# Designing a minibinder against a Burkholderiales DUF2846 domain-containing protein

Target sequence: MTPIRTLALALAATTMVGCASFKPGDKTAEAELKKFATVPGKSSLYVCREKAAFVAAGVSSNVLVNKQDVGTVKPNTFVHAIVEPGKHEVQLKNDGMMSVATPTISIETKPNELAFLWVGVTGGGWGVYTIDHFRNATEGMGCVADATYSVKAM

Starting binder sequence: DEAAEEALKAGLKLAKELFEDNGLDPFPKNPDNVKIELIEKAIDKRPSPSGKIDTYDVYGFKLTDKDGKSYLMAVVKDEKGRYYLAIRKAN

Modelled complex:
């Protein structure tokens, strides 16, 4: 038993955690979410970030739905929320102070709806986040089906 | 450039909201006493998930107050006329 090695591993893990803030969701829950079943009387909201073409695209953002953190999107990930029908504000927010955009989109959802939003990054080297609707539900389902489920990190 | 000035106005509004949302003093604290330099004007084209190319107008600014505090501010305009912001300290 070597407490020095334990301390070194804990310090290394702490420093690495500050870079990504990503927590994958339960795989059984992910499989159920990928069935795209409606939730009776509620709205089911997916926010998806598609795969990035280049390897250094480690840019990530926390997703807030009605000011509640539902997880982090990075390339090839999605978050999910069950919400009441009506108006919602969806916001992207980074941990870093004042280094990226924090777009907010207002959406309206219906009972029994699957709603899909797309997160992108543009602006060349500036790393400016965008959020918008997919053109249709089929594209949204395609993004989610190919992605990993992300949940709120501790 | 009228487009760049419009983007600047939108960017300053978004930056004010961002600073307030994070509990920070607004920057510029006094917009009448800030040096503004347009340092980039570009077009960024990005494939959407459907493969359609989305076009973004990109405006980069350097903002410097009278005390020498400065920020780099990118303002991006999409095809729907919506503005997006990224801002970070320059010094």
């Amino acid at each position: 038993m070597t407490p020095i090695r334990t301390l070194a591993l804990a310090l290394a893990a702490t420093t690495m955690v500050g870079c990504a803030s990503f927590k994958p969701g339960d795989k059984t829950a992910e499989a159920e979410l990928k069935k795209f079943a409606t939730v009776p009387g509620k709205s089911s909201l997916y926010v998806c970030r598609e795969k990035a073409a280049f390897v250094a695209a480690g840019v990530s953002s926390n997703v807030l739905v009605n000011k509640q953190d539902v997880g982090t999107v990075k390339p090839n990930t999605f978050v999910h929320a069950i919400v009441e029908p009506g108006k919602h504000e969806v916001q992207l927010k980074n941990d870093g102070m004042m280094s990226v955009a924090t777009p907010t989109i207002s959406i309206e959802t219906k009972p029994n709806e699957l709603a899909f939003l797309w997160v992108g990054v543009t602006g060349g080297g500036w790393g400016v986040y965008t959020i918008d609707h997919f053109r249709n539900a089929t594209e949204g389902m395609g993004c989610v089906a190919d992605a990993t489920y992300s949940v709120k990190a501790m | 450039d009228e487009a760049a000035e419009e983007a600047l106005k939108a960017g300053l509004k978004l930056a004010k909201e961002l600073f307030e949302d994070n509990g920070l003093d607004p920057f510029p604290k006094n917009p009448d006493n800030v040096k503004i330099e347009l340092i980039e004007k570009a077009i960024d084209k990005r494939p959407s998930p459907s493969g359609k190319i989305d076009t973004y107008d990109v405006y980069g600014f350097k903002l410097t107050d009278k005390d020498g505090k400065s920020y780099l501010m990118a303002v991006v305009k999409d095809e729907k006329g919506r503005y997006y912001l990224a801002i970070r300290k320059a010094n």

Every structure and binding effect described here was predicted by computation, and none was measured.

## 1. D44→V + K89→R

With D44→V + K89→R, computed binding fell sharply. Binder D44, on strand 1, had hydrogen-bonded to target T122 and the backbone of G123 and G124, which a valine side chain cannot do. Binder K89 had only grazed target M97. The candidate could not be placed reliably, and the loss of the D44 bonds was the likelier cause.

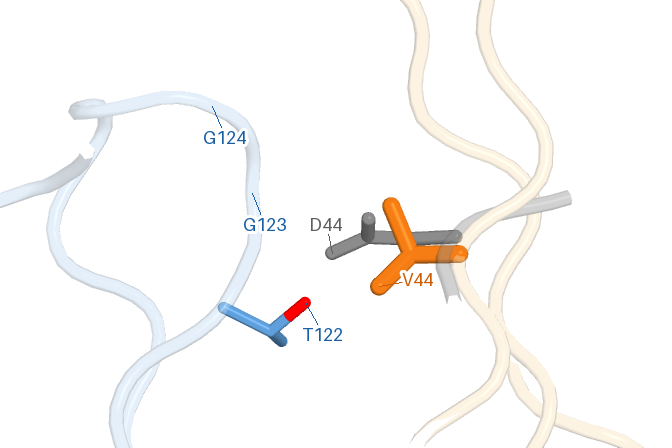
Binder D44→V beside target T122, G123 and G124, with the old side chain gray, the new one orange and target residues blue. In every panel, a dashed line is a polar contact in that particular model; the text counts only contacts that most of the models share.

## 2. Y56→A + G60→A + M73→L

The candidate Y56→A + G60→A + M73→L underperformed the parent in silico. On binder strand 2, removing the Y56 ring nearly abolished contact with target T122, although A60 now rested against target W126. Binder position 73 remained marginal, and binder S48 left target W118. The added methyl group probably could not repay the lost aromatic surface.

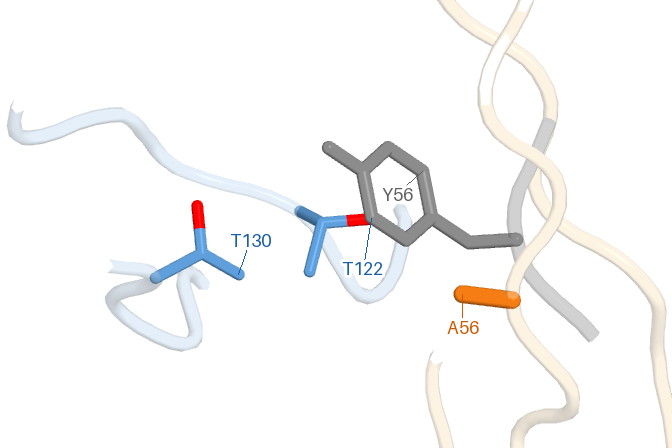
Binder Y56→A near target T122 and T130.

## 3. P49→D + R82→Y

Predicted affinity decreased greatly with P49→D + R82→Y, and no dependable complex emerged. The binder's loop residue P49 had nestled against target E50, W118 and F134, an acidic and aromatic setting ill suited to aspartate. On binder strand 4, tyrosine could not reproduce the salt bridge from R82 to target D132. Either substitution could have been responsible.

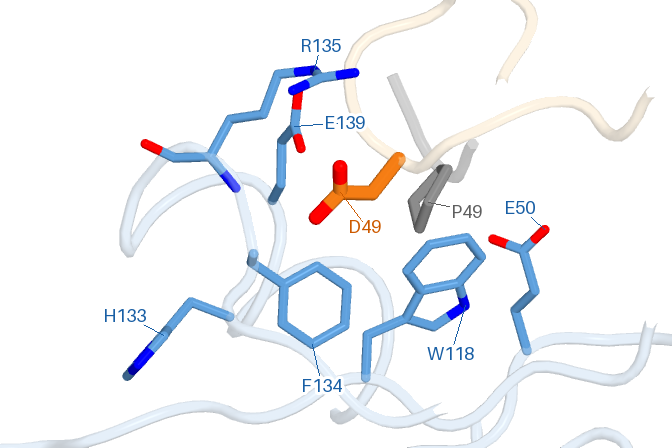
Binder P49→D among target E50, W118 and F134, overlaid on the parent's pose.

## 4. K52→Y + L85→I + A86→Y

Computed binding was essentially unchanged by K52→Y + L85→I + A86→Y, so the parent was kept. Binder Y52 leaned on target R135 as lysine had, and I85 made only faint contact. On binder strand 4, Y86 traded alanine's contact with target V100 for S99, W126 and a hydrogen bond to the M98 backbone. The extra contacts brought no evident net benefit.

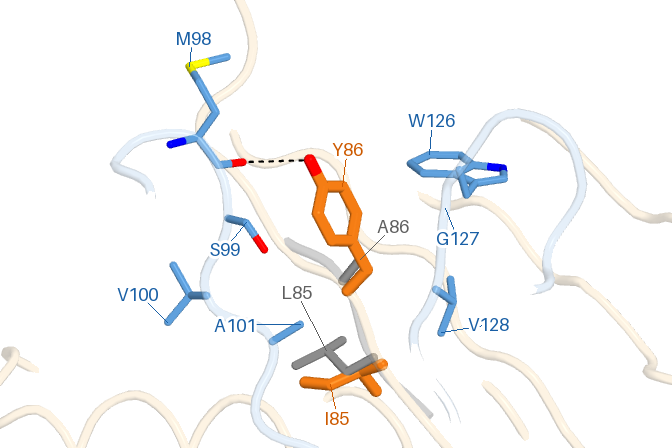
Binder A86→Y and L85→I near target M98, S99, V100 and W126.

## 5. D21→N + D44→R + K52→L

D21→N + D44→R + K52→L ranked far lower in silico and yielded no trustworthy binding mode. Binder D21 had lain at the fringe of target Q91 and K93, and binder K52 against target R135. The most suspect substitution was at binder position 44, where a long, positive donor replaced the compact acceptor that had engaged target T122, G123 and G124.

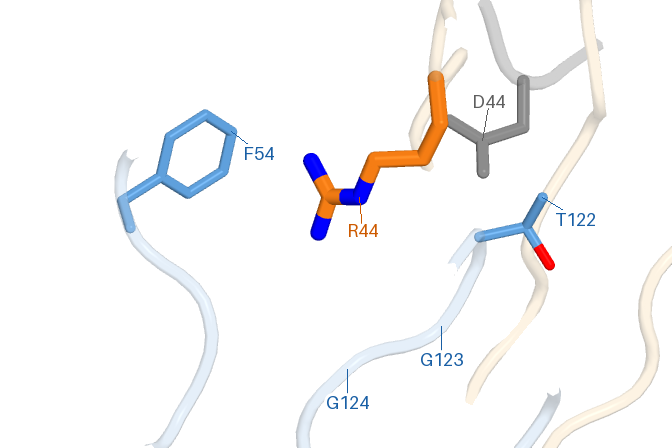
Binder D44→R beside target T122, G123 and G124.

## 6. R46→H + A74→K

The candidate R46→H + A74→K was expected to be a weaker binder. H46, on binder strand 1, gained a hydrogen bond to the target V121 backbone. On strand 3, K74 reached beyond alanine's contact with target W126 to bond with the G123 and W126 backbone. However, binder E40 lost its bond to target W126, and binder D44 its bond to G124, suggesting that the new contacts displaced better ones.

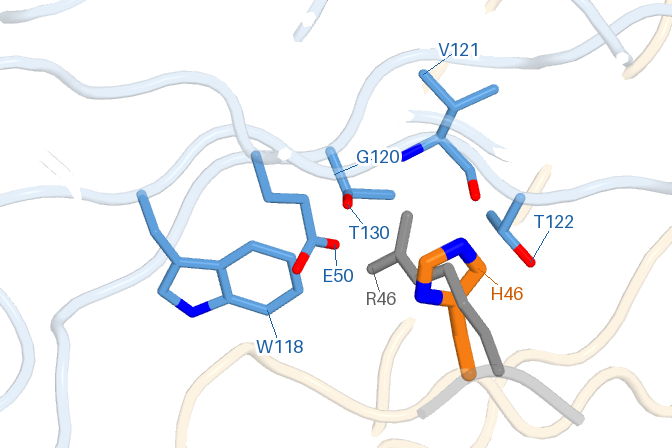
Binder R46→H near target V121 and T122.

## 7. K52→D + A74→Y

Computed binding went down with K52→D + A74→Y. On binder strand 2, D52 turned a simple contact with target R135 into a salt bridge, while binder Y74 added a hydrogen bond to target W126. Yet the bond from binder E40 to W126 disappeared again. Both enlargements of A74 coincided with this loss, hinting at crowding around the tryptophan.

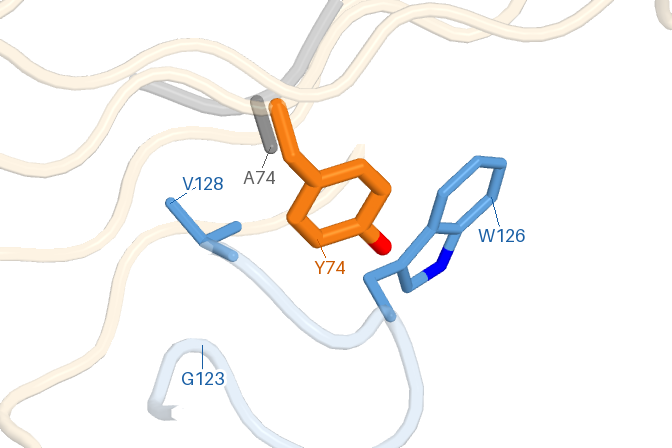
Binder A74→Y beside target G123, W126 and V128.

## 8. D44→F + R46→D + R88→Y

A large decrease in predicted affinity followed D44→F + R46→D + R88→Y, leaving the binder's position uncertain. Binder R46 and R88 had only brushed the target, at V121 and T122 and at M98, respectively. Phenylalanine, like valine and arginine before it, lacked the acceptor oxygens of binder D44, which plausibly explained much of the loss.

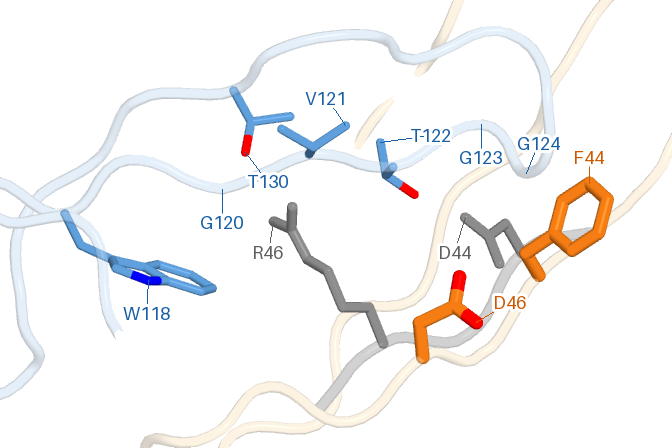
Binder D44→F and R46→D near target V121, T122, G123 and G124, overlaid on the parent's pose.

## 9. Y56→H + G60→F

Y56→H + G60→F underperformed in silico. Binder H56 kept contact with target T122 and added a hydrogen bond, and binder F60 lay against target W126, which glycine had scarcely reached. Meanwhile, binder E40 lost its bond to W126 and binder S48 left target W118. The bulky phenyl ring may have disturbed the tryptophan's surroundings, although the smaller ring at position 56 could also have mattered.

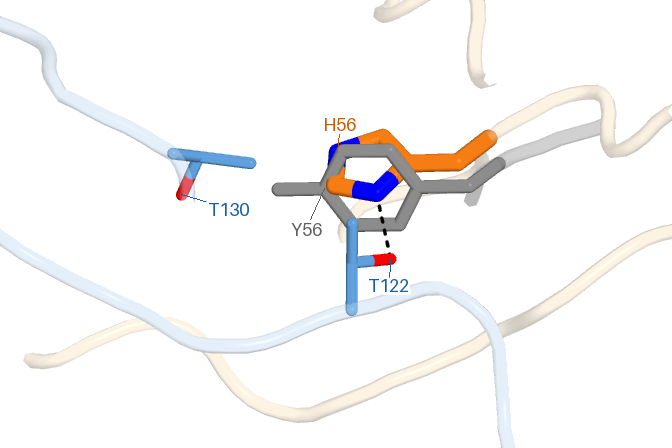
Binder Y56→H near target T122 and T130.

## 10. L18→I + L24→K + Y83→F

Predicted affinity increased with L18→I + L24→K + Y83→F, and this candidate became the parent. In binder helix 1, I18 settled against target K93, D95 and S99, where leucine had made no lasting contact. In the following loop, K24 exchanged leucine's contact with target M97 for a salt bridge to D95. Binder F83 only skimmed target T102 and P103.

Binder D21 and R46 also gained salt bridges, to target K93 and E50, while binder K80 and R82 lost theirs to target D132. The helix's new, charge-matched foothold probably outweighed those losses.

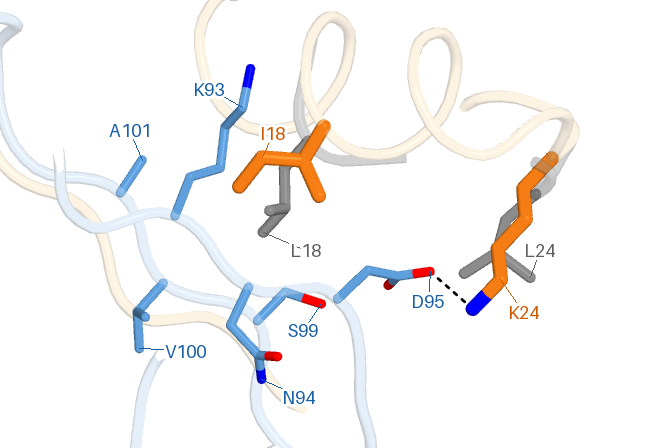
Binder L18→I and L24→K near target K93, D95 and S99, with the earlier binder overlaid on the new pose.

## 11. E40→A + F83→Y + I87→W

The candidate E40→A + F83→Y + I87→W ranked below the new parent in silico. On binder strand 4, W87 preserved isoleucine's contact and backbone hydrogen bond with target S99, and Y83 remained peripheral. On strand 1, A40 still touched target W126 but could not hydrogen-bond to it as glutamate had. That missing bond was the clearest candidate explanation.

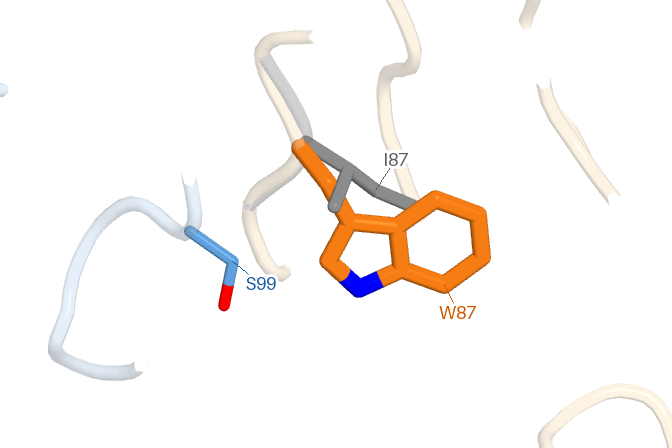
Binder I87→W beside target S99, with the earlier binder overlaid on the new pose.

## 12. R46→Q + Y56→I + R88→L

Computed binding dropped steeply with R46→Q + Y56→I + R88→L, and no reliable arrangement was found. In the parent, binder R46 formed a salt bridge with target E50 and bonded to the V121 backbone, Y56 covered target T122 and T130, and R88 lay against target M98. Removing two charges and a ring disturbed three sites at once, so the blame could not be divided.

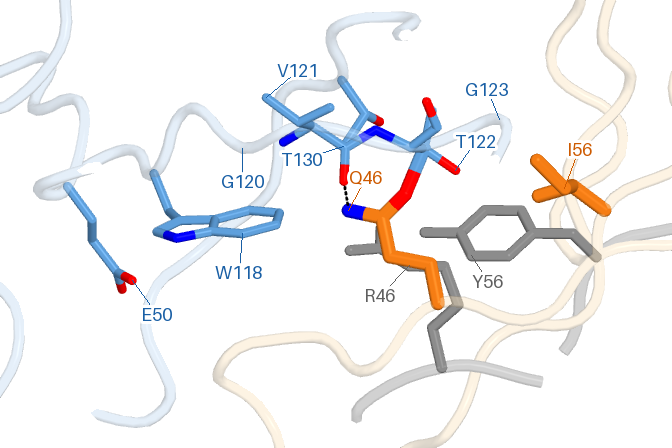
Binder R46→Q and Y56→I near target E50, V121, T122 and T130.

## 13. S50→W + F83→L + L85→N

S50→W + F83→L + L85→N gave a weaker predicted binder. In the binder loop, W50 spread over target W118, F134, R135 and E139, far beyond serine's reach. On strand 4, however, L83 drifted out of contact and N85 lost leucine's backbone hydrogen bond to target A101. Binder D21 also lost its salt bridge to target K93. Asparagine favors β-strands less than leucine does and may have loosened the pairing.

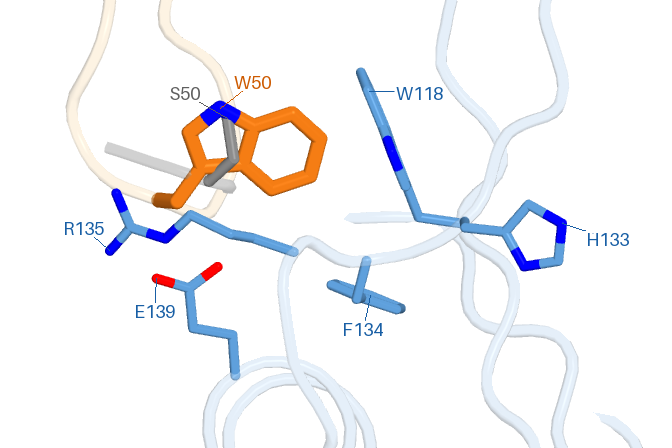
Binder S50→W near target W118, F134, R135 and E139, with the earlier binder overlaid on the new pose.

## 14. N22→S + Y84→S

N22→S + Y84→S outperformed the parent in silico and replaced it. In binder helix 1, S22 added a hydrogen bond to the contact asparagine had made with target D95. On strand 4, S84 gave up tyrosine's contacts with target T102, P103, V128 and T130 but bonded to the Y129 backbone. Binder I18 also reached target V100. Small hydroxyl side chains may have allowed a closer fit, although neither was tested alone.

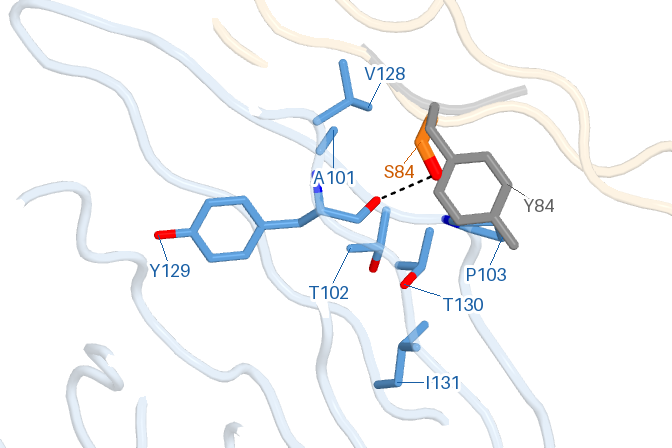
Binder Y84→S near target T102, P103, V128, Y129 and T130.

## 15. S22→Y + G51→Q + G60→V

Computed binding went up with S22→Y + G51→Q + G60→V, and all three substitutions were carried forward. Binder Y22 gave up serine's bond to target D95, but lay along K93, N94 and D95 and hydrogen-bonded to N62 and the K93 backbone. Tyrosine seemed suited to this polar patch, offering both a broad surface and a hydroxyl.

Binder Q51 remained at the edge of target R135. Binder V60 met target W126, as alanine and phenylalanine had in lower-ranking candidates, but here Y56 was intact. Valine's moderate size and preference for strands may also have helped.

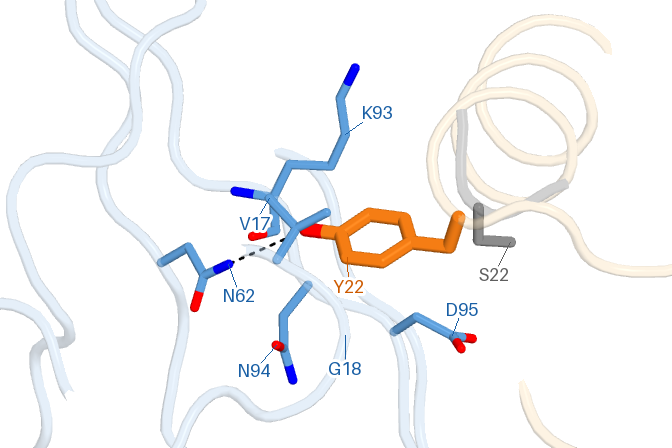
Binder S22→Y near target N62, K93, N94 and D95.

## 16. D44→Q + P49→V

Predicted affinity decreased with D44→Q + P49→V. Binder Q44 retained the hydrogen bonds to target T122, G123 and G124, consistent with a need for an acceptor there, although it lacked aspartate's charge. Binder V49 still touched target W118 and F134 but lost the backbone hydrogen bond to R135. Proline's rigidity may have held the loop in position for that bond.

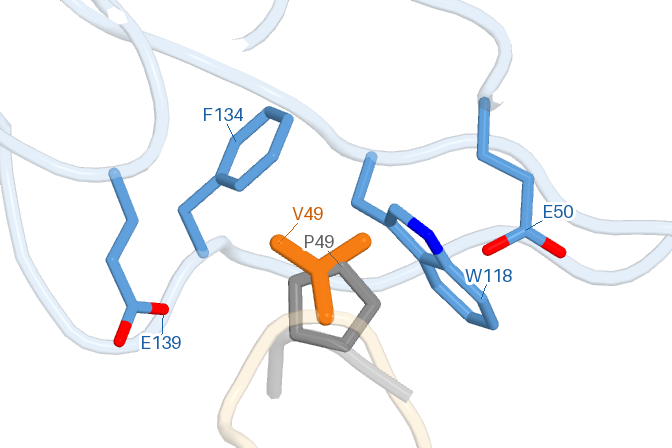
Binder P49→V near target W118 and F134.

## 17. R82→K + A86→T + R88→W

The strand 4 substitutions R82→K + A86→T + R88→W ranked much lower in silico. Binder K82 kept arginine's bond to the target I131 backbone, but not its contact with P103 or the salt bridge to D132 that the parent had regained. Binder T86 left target M98 and bonded to the G127 backbone, while W88 touched both M98 and W126. Farther away, binder Y22 lost its bonds to target N62 and K93, suggesting that added bulk on the strand had shifted the helix.

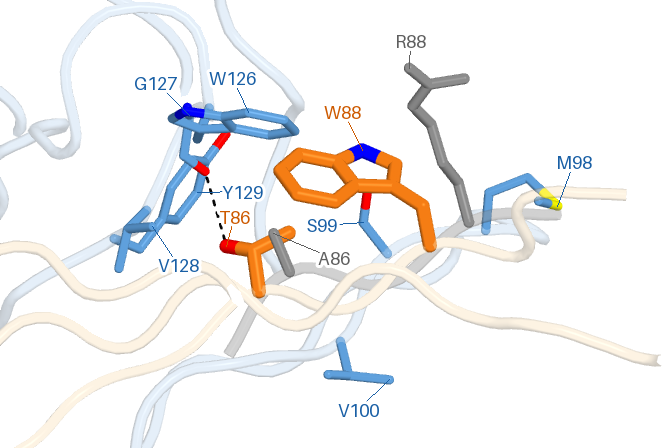
Binder A86→T and R88→W near target M98, W126, G127 and V128.

## 18. I18→Y + Y56→F + L72→V

The candidate I18→Y + Y56→F + L72→V was expected to be a much weaker binder. Binder F56 and V72 preserved their contacts, with target T122 and T130 and with W126, respectively. Binder Y18 bonded to the target N94 backbone but abandoned isoleucine's contacts with K93, V100 and A101. Binder Y22, one helical turn away, lost both hydrogen bonds, so the two rings may have competed for space.

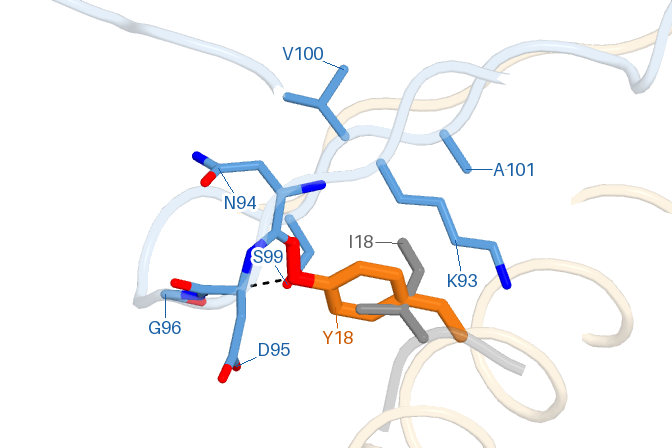
Binder I18→Y near target K93, N94, V100 and A101.

## What the predictions favored

The best design was candidate 15, which ranked far above the start in silico and had a confidently modelled interface. It carried L18→I + N22→Y + L24→K + G51→Q + G60→V + Y83→F + Y84→S.

Final binder sequence: DEAAEEALKAGLKLAKEIFEDYGKDPFPKNPDNVKIELIEKAIDKRPSPSQKIDTYDVYVFKLTDKDGKSYLMAVVKDEKGRFSLAIRKAN

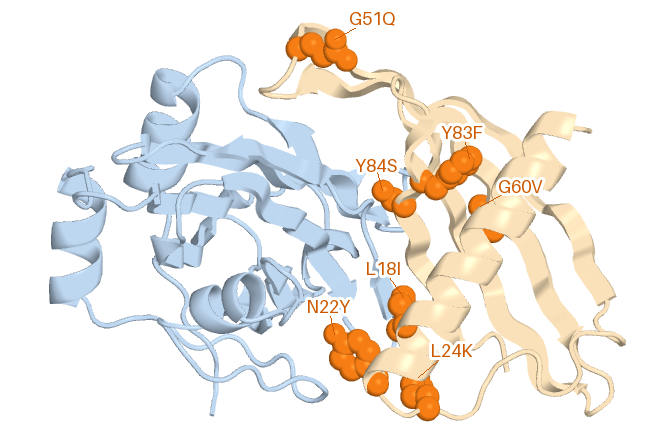
The final complex, with the target pale blue, the binder pale orange and side chains that differ from the start as orange spheres.

Because substitutions always came in groups, individual preferences remained inferences. Around target K93 to D95, the predictions favored a branched aliphatic residue at binder position 18, tyrosine at 22, and complementary charges at 21 and 24. On binder strand 4, they favored a small hydroxyl at 84, backbone pairing of 85 and 87 with target A101 and S99, and arginine at 82 facing target D132.

Along target T122 to W126, the preferred binder had aspartate at 44, tyrosine at 56, glutamate at 40 and modest nonpolar residues at 60, 72 and 74. Binder R46 matched target E50, while P49 fitted against target W118 and F134.

The predictions argued against removing the acceptor at binder position 44, replacing Y56, P49 or R88, putting asparagine at 85, or adding bulk at 18 and 74. New contacts generally failed to raise computed binding when they came at the cost of established hydrogen bonds elsewhere in the interface.